# Antibody Substitutions at a MaoC-Like Domain Surface

The target was the MaoC-like domain-containing protein from *Diplodia seriata*; the binder was an antibody Fv.

Target sequence: MFDIRPKHPPDFTHTLVPTPSLLFRYSALTFNAHAIHLDPHYCRTVEGHRNLLFHGPLSFSLLATLLQNNLPPGRRIAQLEYRNLAPLYCDEPVKLCGRKADTSPSNGKSGGKGDKYEVWAETPEGGLAVKGTAYVIAA

Starting binder, heavy then light chain: VH: QVQLVQSGAEVKKPGSSVKVSCKASGGTFSNYYISWVRQAPGQGLEWMGGIIPKFDLTNYAQKFQGRVTITADESTSTAYMELSSLRSEDTAVYYCARAAIDVSSFYFDYWGRGTLVTVSS VL: DIQMTQSPSTLSASVGDRVTITCRASEGIINYLAWYQQKPGKAPKLLIYKASSLQSGVPSRFSGSRSGTEFTLTISSLQPDDFATYYCQQYFSLPFTFGGGTKVEIK

The two are predicted to dock like this:
Amino acid sequence: MFDIRPKHPPDFTHTLVPTPSLLFRYSALTFNAHAIHLDPHYCRTVEGHRNLLFHGPLSFSLLATLLQNNLPPGRRIAQLEYRNLAPLYCDEPVKLCGRKADTSPSNGKSGGKGDKYEVWAETPEGGLAVKGTAYVIAA
Amino acid sequence: QVQLVQSGAEVKKPGSSVKVSCKASGGTFSNYYISWVRQAPGQGLEWMGGIIPKFDLTNYAQKFQGRVTITADESTSTAYMELSSLRSEDTAVYYCARAAIDVSSFYFDYWGRGTLVTVSS
Amino acid sequence: DIQMTQSPSTLSASVGDRVTITCRASEGIINYLAWYQQKPGKAPKLLIYKASSLQSGVPSRFSGSRSGTEFTLTISSLQPDDFATYYCQQYFSLPFTFGGGTKVEIK
Repeated sequence: MFDIRPKHPPDFTHTLVPTPSLLFRYSALTFNAHAIHLDPHYCRTVEGHRNLLFHGPLSFSLLATLLQNNLPPGRRIAQLEYRNLAPLYCDEPVKLCGRKADTSPSNGKSGGKGDKYEVWAETPEGGLAVKGTAYVIAA
Repeated sequence: QVQLVQSGAEVKKPGSSVKVSCKASGGTFSNYYISWVRQAPGQGLEWMGGIIPKFDLTNYAQKFQGRVTITADESTSTAYMELSSLRSEDTAVYYCARAAIDVSSFYFDYWGRGTLVTVSS
Repeated sequence: DIQMTQSPSTLSASVGDRVTITCRASEGIINYLAWYQQKPGKAPKLLIYKASSLQSGVPSRFSGSRSGTEFTLTISSLQPDDFATYYCQQYFSLPFTFGGGTKVEIK
């Protein structure tokens, strides 16, 4: 699998092991019954994946939650953009990560948008499965 | 439909550096994996590295680690590849290419026309 | 690194012939393989992705298949426009690697 590694250590993390029941509940809540989240046989025989796939939108939601829970009081997420790079699998560890980016106000790129944070999800092997950028402002 | 427009041919002396540009027009740029692939005269294709501009997420082939720097400017939709300490064996056509957007889809569906870099004394 | 061994290096065929080009990966890459066509003086052009999916705008005489770590590009009825060099590429893991190329010459 394409195995880009994170450039920087995280400031905060949370690791979870997705279960079939988690994926089922998320599919039910979002009206997404795609077999890649529900049927391991389909994943292996049709898609060539070793197990059920973790939902891209759930990864986004969990990364946003991780970030919000680690912000100073009175701060909120104004923007969050992300890209899925590699699949994440049921029954395997997913490490959710975040850090405050070292952005100089003199550069101007994040000064009008708020403080810049990086978020990402790692595969069990330590590769990047999801990469995101957030901007954080006063609530 | 995106087009990747590369800077013009360059002639360089050994030991110098070259910086090749790749501007995306007619499509989006920043969230895509942009790669650099070179081809020496009469030779095959060699992947050098790539970048996702939005996240400044870079990778380099080990062969070029320490000599190549890939950067991007989102405001101009332009990627750059700088190769330092040039040698005669670096004479090649340098292509930029854009990978597909889907997960694990690092095949290149759009290519620039290439930039010939000639290294001679 | 995953080595891509491409054969033959050169192939001569007549218009109308069925042409087969083979690429073997040094380790398992699932279906993360692409095929490119390159004509002299031009950039490569994507033909096939995911081992067997035909890129939009590519003639249906091109097809790809996989058996384990062996991948095949087939041109069912060679046309004059198909004179070119063909490359496979794995995108399973970094660094991305290409086969050595197959030059198809029209008799």

Residues are numbered sequentially along each chain. H: and L: mark the binder's heavy and light chains; residues without a prefix belong to the target.

The site combined a flexible start (Met1 to Ile4, then Arg5 and Lys7), a helical stretch (Arg44 to Glu47), strand residues including Glu81, Arg83 and Lys131, and a loop around Leu85 to Pro87. It therefore offered both greasy and charged surfaces. In the starting model, H:Lys54 and H:Asp56 in CDR-H2 formed salt bridges with Glu81 and Lys7, while H:Phe106 and three CDR-L3 residues, L:Phe92, L:Leu94 and L:Phe96, lay near Met1 and Phe2.

All structures and outcomes here are computed, taken from a model's own judgment of each interface; nothing was measured.

## 1. H:Phe106→Tyr + L:Ile30→Val

This variant paired a CDR-H3 substitution with one in CDR-L1. Predicted affinity increased over the starting design, and both changes were carried forward. H:Phe106 had packed on Phe2; H:Tyr106 kept that contact, and its side chain added a hydrogen bond to the backbone of Leu85. L:Ile30 had hardly met Gly48, whereas L:Val30 packed against it. The tyrosine hydroxyl probably helped by adding polarity without giving up the aromatic ring, but the two contributions were not separated.

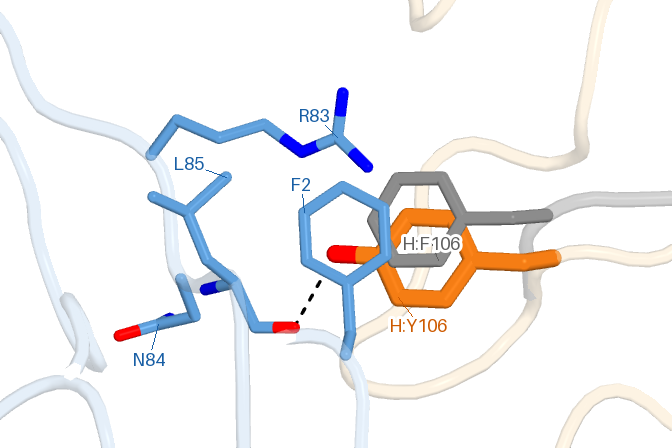
Close-up of H:Phe106→Tyr near target residues Phe2, Arg83, Asn84 and Leu85, with the old side chain gray, the new one orange and the target blue. Here and below, any dashes link polar atoms that lie close in one sampled model; the text goes by what most predictions agree on, which may be fewer bonds.

## 2. H:Val103→Phe

This CDR-H3 substitution was made alone. The variant ranked higher than the best design so far and replaced it. H:Val103 had packed on Asn84, Leu85, Ala86 and Pro87. H:Phe103 kept all four, reached Leu53 and gained a backbone-to-backbone hydrogen bond with Asn84. Its larger hydrophobic side chain likely covered this surface better. The gain came even though H:Asn31 lost its contacts with Arg83.

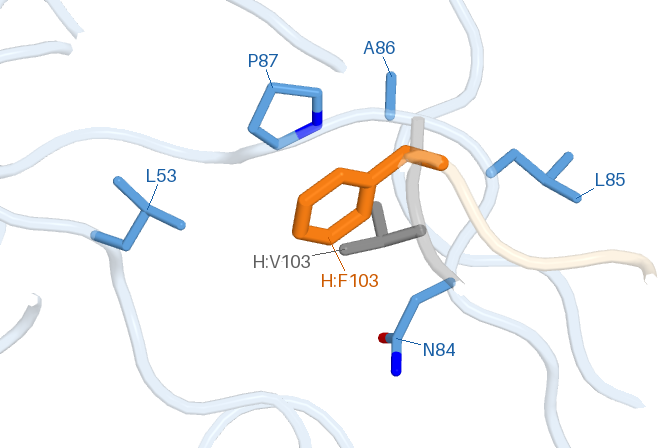
Close-up of H:Val103→Phe near target residues Leu53, Asn84, Leu85, Ala86 and Pro87.

## 3. H:Ile101→Met + H:Tyr106→Ile

Both substitutions fell in CDR-H3. Together they were expected to reduce affinity greatly, so the best design so far was kept. H:Ile101 had packed on Arg83, and H:Tyr106 had joined Phe2 to the backbone of Leu85. The model gave no trustworthy placement for the variant, so its new contacts could not be read. Isoleucine at 106 cannot supply a side-chain hydrogen bond, a possible part of the loss.

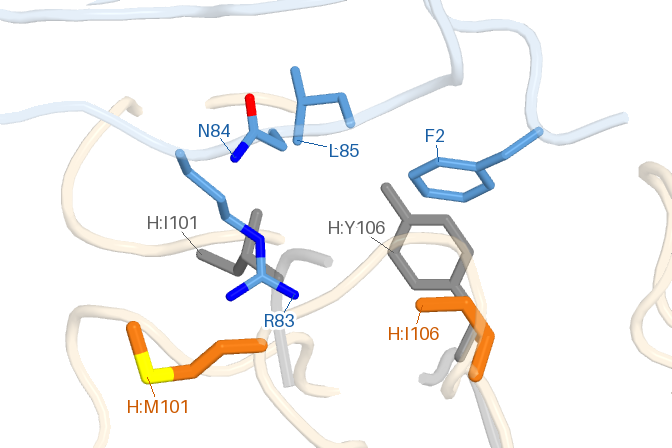
Close-up of H:Ile101→Met and H:Tyr106→Ile near target residues Phe2, Arg83, Asn84 and Leu85.

## 4. H:Ile101→Tyr + L:Tyr32→Thr

One change was in CDR-H3, the other in CDR-L1. Predicted affinity fell, and neither was kept. H:Ile101 had packed on Arg83; at H:Tyr101 the contact was instead a hydrogen bond from the binder's backbone. L:Tyr32 had packed on His49 and hydrogen-bonded to it, while L:Thr32 held no lasting contact with the target. The smaller threonine may have been too short to replace tyrosine, though the pair leaves the blame unassigned.

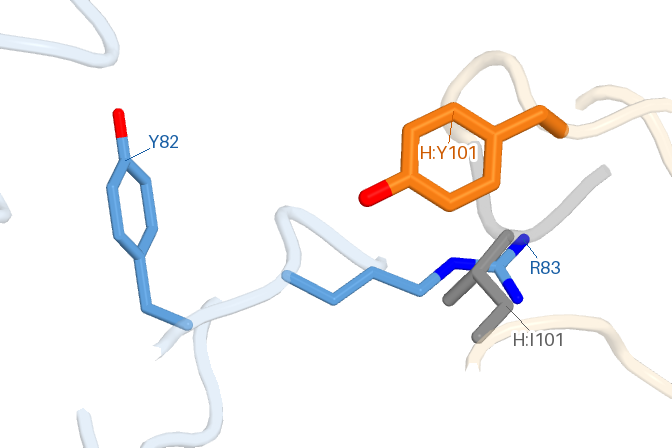
Close-up of H:Ile101→Tyr near target residues Tyr82 and Arg83.

## 5. H:Ile101→Ser + L:Val30→Ser

Serine was placed in both CDR-H3 and CDR-L1. The variant ranked lower than the best design so far, which stood. H:Ser101 exchanged isoleucine's packing on Arg83 for a hydrogen bond. L:Val30 had packed on Glu47, Gly48 and His49; L:Ser30 concentrated on Glu47, with hydrogen bonds there. More polar contacts did not bring a better prediction, perhaps because the small serines offered less hydrophobic surface.

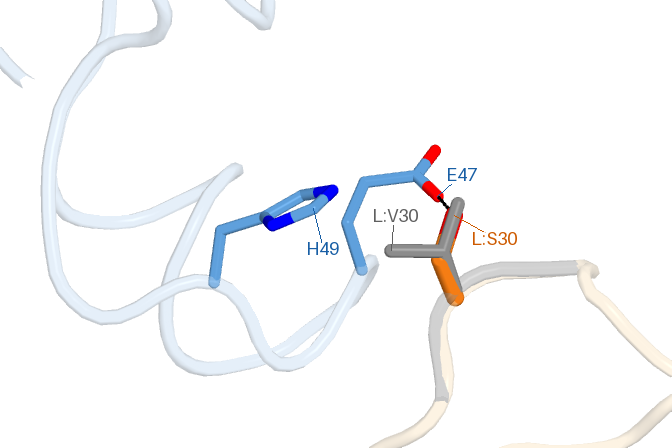
Close-up of L:Val30→Ser near target residues Glu47 and His49.

## 6. H:Ile52→Thr + L:Leu94→Glu

This variant changed CDR-H2 and CDR-L3. It was predicted to diminish binding severely and was not carried forward. H:Ile52 had made only marginal contact with Ile4 and Leu85, but L:Leu94 had packed on Phe2. No reliable pose emerged for the new pair. A charged glutamate is a plausible mismatch for greasy Phe2, although the threonine change was never tested apart from it.

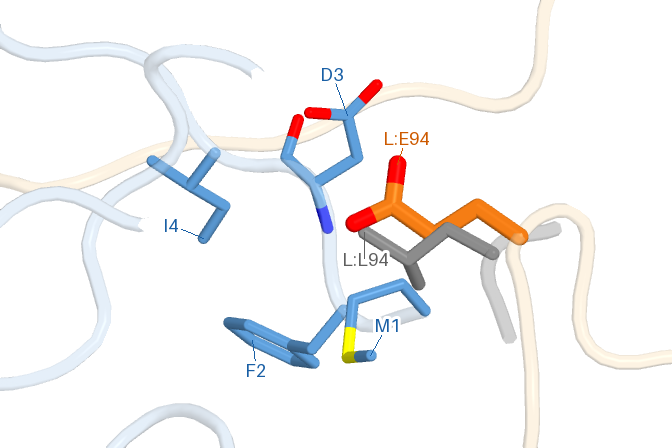
Close-up of L:Leu94→Glu near target residues Met1, Phe2, Asp3 and Ile4.

## 7. H:Ile101→Gly

Here the CDR-H3 position was changed by itself. Predicted affinity decreased, leaving the best design so far in place. H:Ile101 had packed on Arg83; H:Gly101 kept only a backbone hydrogen bond to it. H:Asn31 and H:Ile52 gained contacts with Arg83, but H:Phe55 lost its own. Removing the side chain, and with it the hydrophobic packing, is the likeliest reason for the drop.

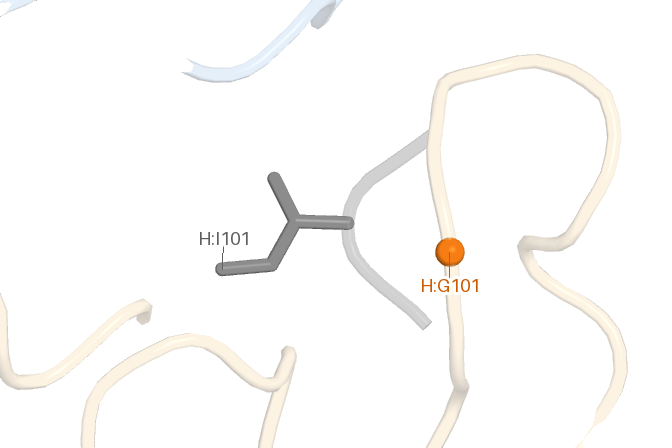
Close-up of H:Ile101→Gly, with no target residue close enough to be drawn.

## 8. H:Tyr33→Leu + L:Val30→Met

The substitutions sat in CDR-H1 and CDR-L1. This variant was expected to reduce affinity, and the best design so far was retained. Neither H:Tyr33 nor H:Leu33 held a steady target contact. L:Met30 still packed on Gly48 and His49 but lost Glu47, and neighboring L:Tyr32 no longer packed on His49. These modest shifts do not clearly explain the result.

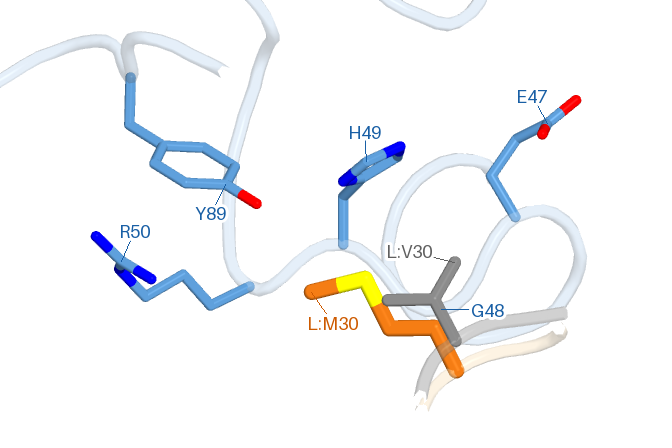
Close-up of L:Val30→Met near target residues Glu47, Gly48, His49, Arg50 and Tyr89.

## 9. H:Asp102→Ser + H:Tyr106→Phe

Two CDR-H3 residues changed together. Predicted affinity fell sharply, so neither change was adopted. H:Asp102 had only grazed Asn84, while H:Tyr106 had packed on Phe2 and hydrogen-bonded to the backbone of Leu85. The variant had no dependable pose. Phenylalanine lacks the hydroxyl needed for that hydrogen bond, but the starting design also carried H:Phe106, so this loss alone seems too little to explain so large a drop.

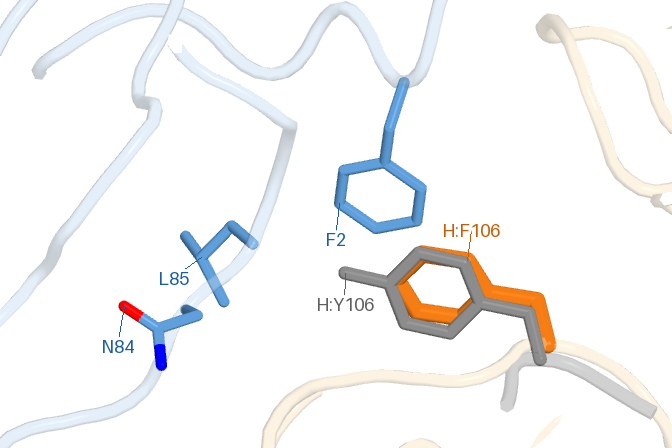
Close-up of H:Tyr106→Phe near target residues Phe2, Asn84 and Leu85.

## 10. H:Asp102→Lys + H:Tyr106→Phe

Again both changes were in CDR-H3, now with lysine at 102. The variant ranked far lower than the best design so far, which remained unchanged. The same original contacts were at stake: a slight touch on Asn84 from H:Asp102, and H:Tyr106's links to Phe2 and Leu85. Once more the model offered no pose worth reading. Lysine reverses aspartate's charge, but the contacts do not show why that would matter.

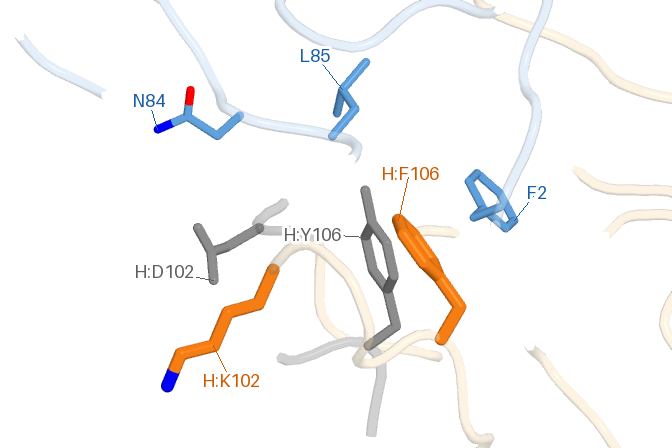
Close-up of H:Tyr106→Phe and H:Asp102→Lys near target residues Phe2, Asn84 and Leu85.

## 11. H:Ile101→Tyr + H:Phe103→Ile

This variant altered two CDR-H3 positions. Predicted affinity was essentially unchanged, and the best design so far stayed as it was. H:Tyr101 packed on Arg83 and added a backbone hydrogen bond to it. H:Ile103 kept Asn84, Leu85, Ala86 and Pro87 but lost phenylalanine's contact with Leu53 and its backbone hydrogen bond with Asn84. Gains and losses may have balanced, with isoleucine preserving much of the hydrophobic cover.

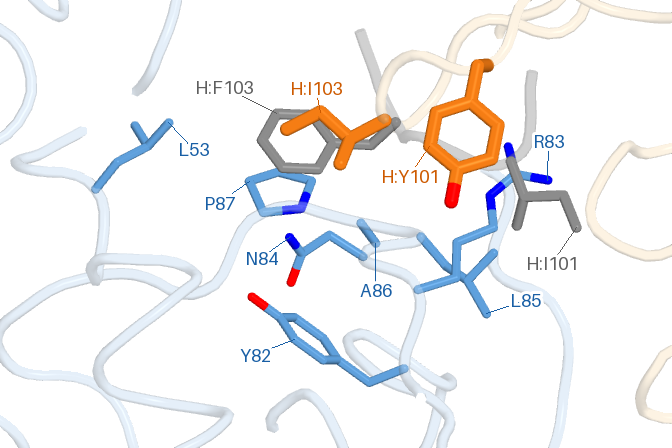
Close-up of H:Phe103→Ile and H:Ile101→Tyr near target residues Leu53, Tyr82, Arg83, Asn84, Leu85, Ala86 and Pro87.

## 12. H:Asp102→Leu + L:Ser93→Asn

CDR-H3 and CDR-L3 each received one substitution. The pair was predicted to diminish binding greatly and was set aside. H:Asp102 had made little contact with Asn84. L:Ser93 had packed on Met1, its side chain hydrogen-bonding to that residue's backbone. The variant's placement was too uncertain to show what replaced these contacts, so the cause remains open.

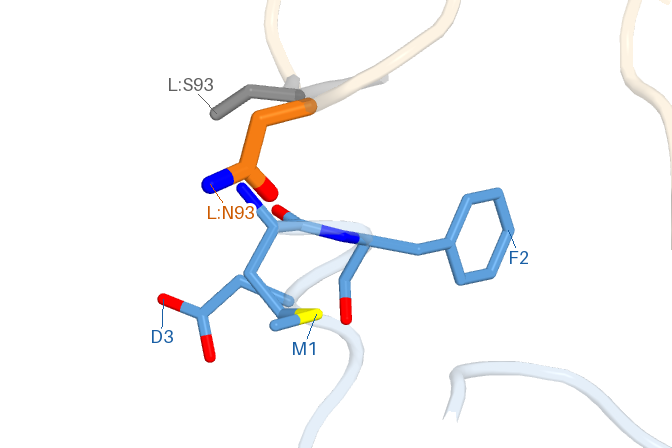
Close-up of L:Ser93→Asn near target residues Met1, Phe2 and Asp3.

## 13. H:Tyr33→Phe + L:Phe92→Trp

These substitutions were in CDR-H1 and CDR-L3. Predicted affinity rose by a large margin, and the variant became the best design so far. H:Tyr33 had held no steady contact, whereas H:Phe33 packed on Phe2. L:Phe92 had only brushed Met1 and Phe2; L:Trp92 packed on Met1 and Pro87 and formed a backbone-to-backbone hydrogen bond with Phe2. Larger aromatic cover from tryptophan plausibly helped, but the pair shares the credit.

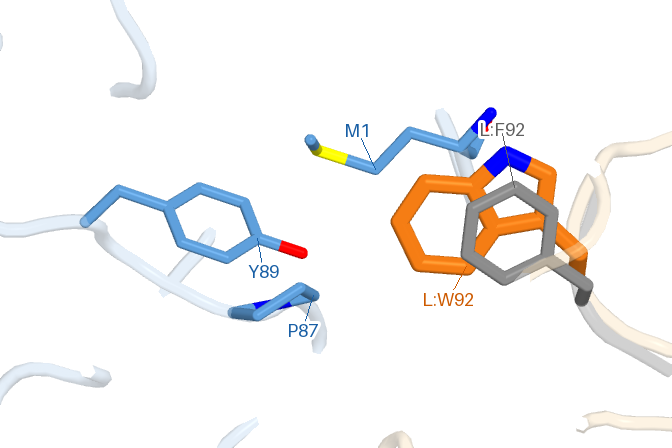
Close-up of L:Phe92→Trp near target residues Met1, Pro87 and Tyr89.

## 14. L:Ser93→Glu

This was a lone CDR-L3 substitution. It was expected to reduce affinity greatly, and the best design so far was kept. L:Ser93 had packed on Met1 and hydrogen-bonded to its backbone. With L:Glu93 the binder settled in a different pose, where the new residue scarcely met Ile4. Glutamate's greater size and negative charge probably suited the serine's place poorly.

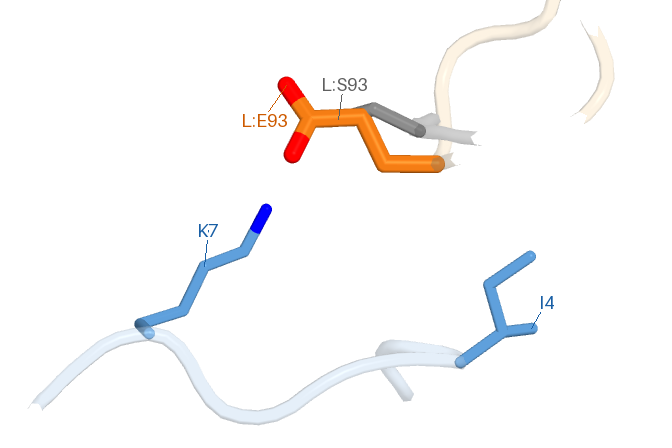
Close-up of L:Ser93→Glu near target residues Ile4 and Lys7.

## The best design overall

The best design was the variant from section 13. It carried H:Tyr33→Phe, H:Val103→Phe, H:Phe106→Tyr, L:Ile30→Val and L:Phe92→Trp, and ranked far higher than the starting design in the predictions.

Final binder, heavy then light chain: VH: QVQLVQSGAEVKKPGSSVKVSCKASGGTFSNYFISWVRQAPGQGLEWMGGIIPKFDLTNYAQKFQGRVTITADESTSTAYMELSSLRSEDTAVYYCARAAIDFSSYYFDYWGRGTLVTVSS VL: DIQMTQSPSTLSASVGDRVTITCRASEGIVNYLAWYQQKPGKAPKLLIYKASSLQSGVPSRFSGSRSGTEFTLTISSLQPDDFATYYCQQYWSLPFTFGGGTKVEIK

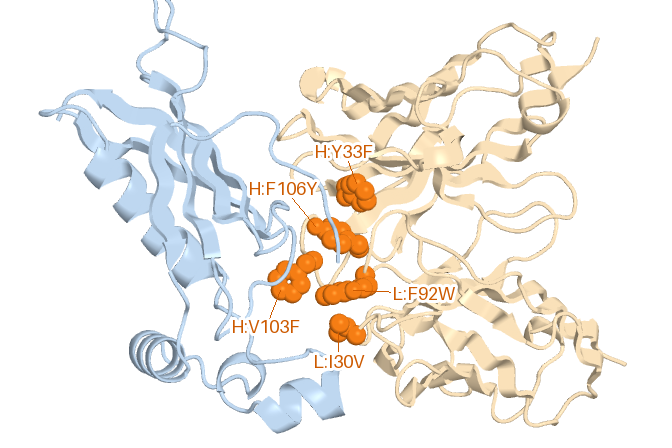
The whole final complex, with the target pale blue, the binder pale orange and the side chains that differ from the start shown as orange spheres.

## What this target wants from a binder

The predictions favored hydrophobic side chains around the target's Met1, Phe2 and Leu85 to Pro87. At H:103, phenylalanine outranked valine in a direct comparison, while isoleucine held level only alongside another change. Tryptophan at L:92 and phenylalanine at H:33 arrived together in a much better-ranked design, so their separate worth is unknown.

H:Tyr106 combined aromatic packing on Phe2 with a hydrogen bond to Leu85's backbone, and no variant replacing it ranked higher. Beside Arg83, isoleucine at H:101 was favored over glycine; methionine, serine and tyrosine brought no gain, though each was tested with a partner. L:Val30 accompanied an early improvement, and its serine and methionine replacements appeared only in lower-ranked pairs.

Charge had its place in CDR-H2, where H:Lys54 faced Glu81 and H:Asp56 faced Lys7. Neither was varied, so keeping them rests on their modelled salt bridges.

The clearest thing to avoid was glutamate at L:93, where a small serine was favored. Glutamate at L:94 is also suspect, though less certainly. Every change at H:Asp102 accompanied a steep predicted loss, always with a second substitution, so keeping the aspartate is the cautious choice even though its contacts do not explain why.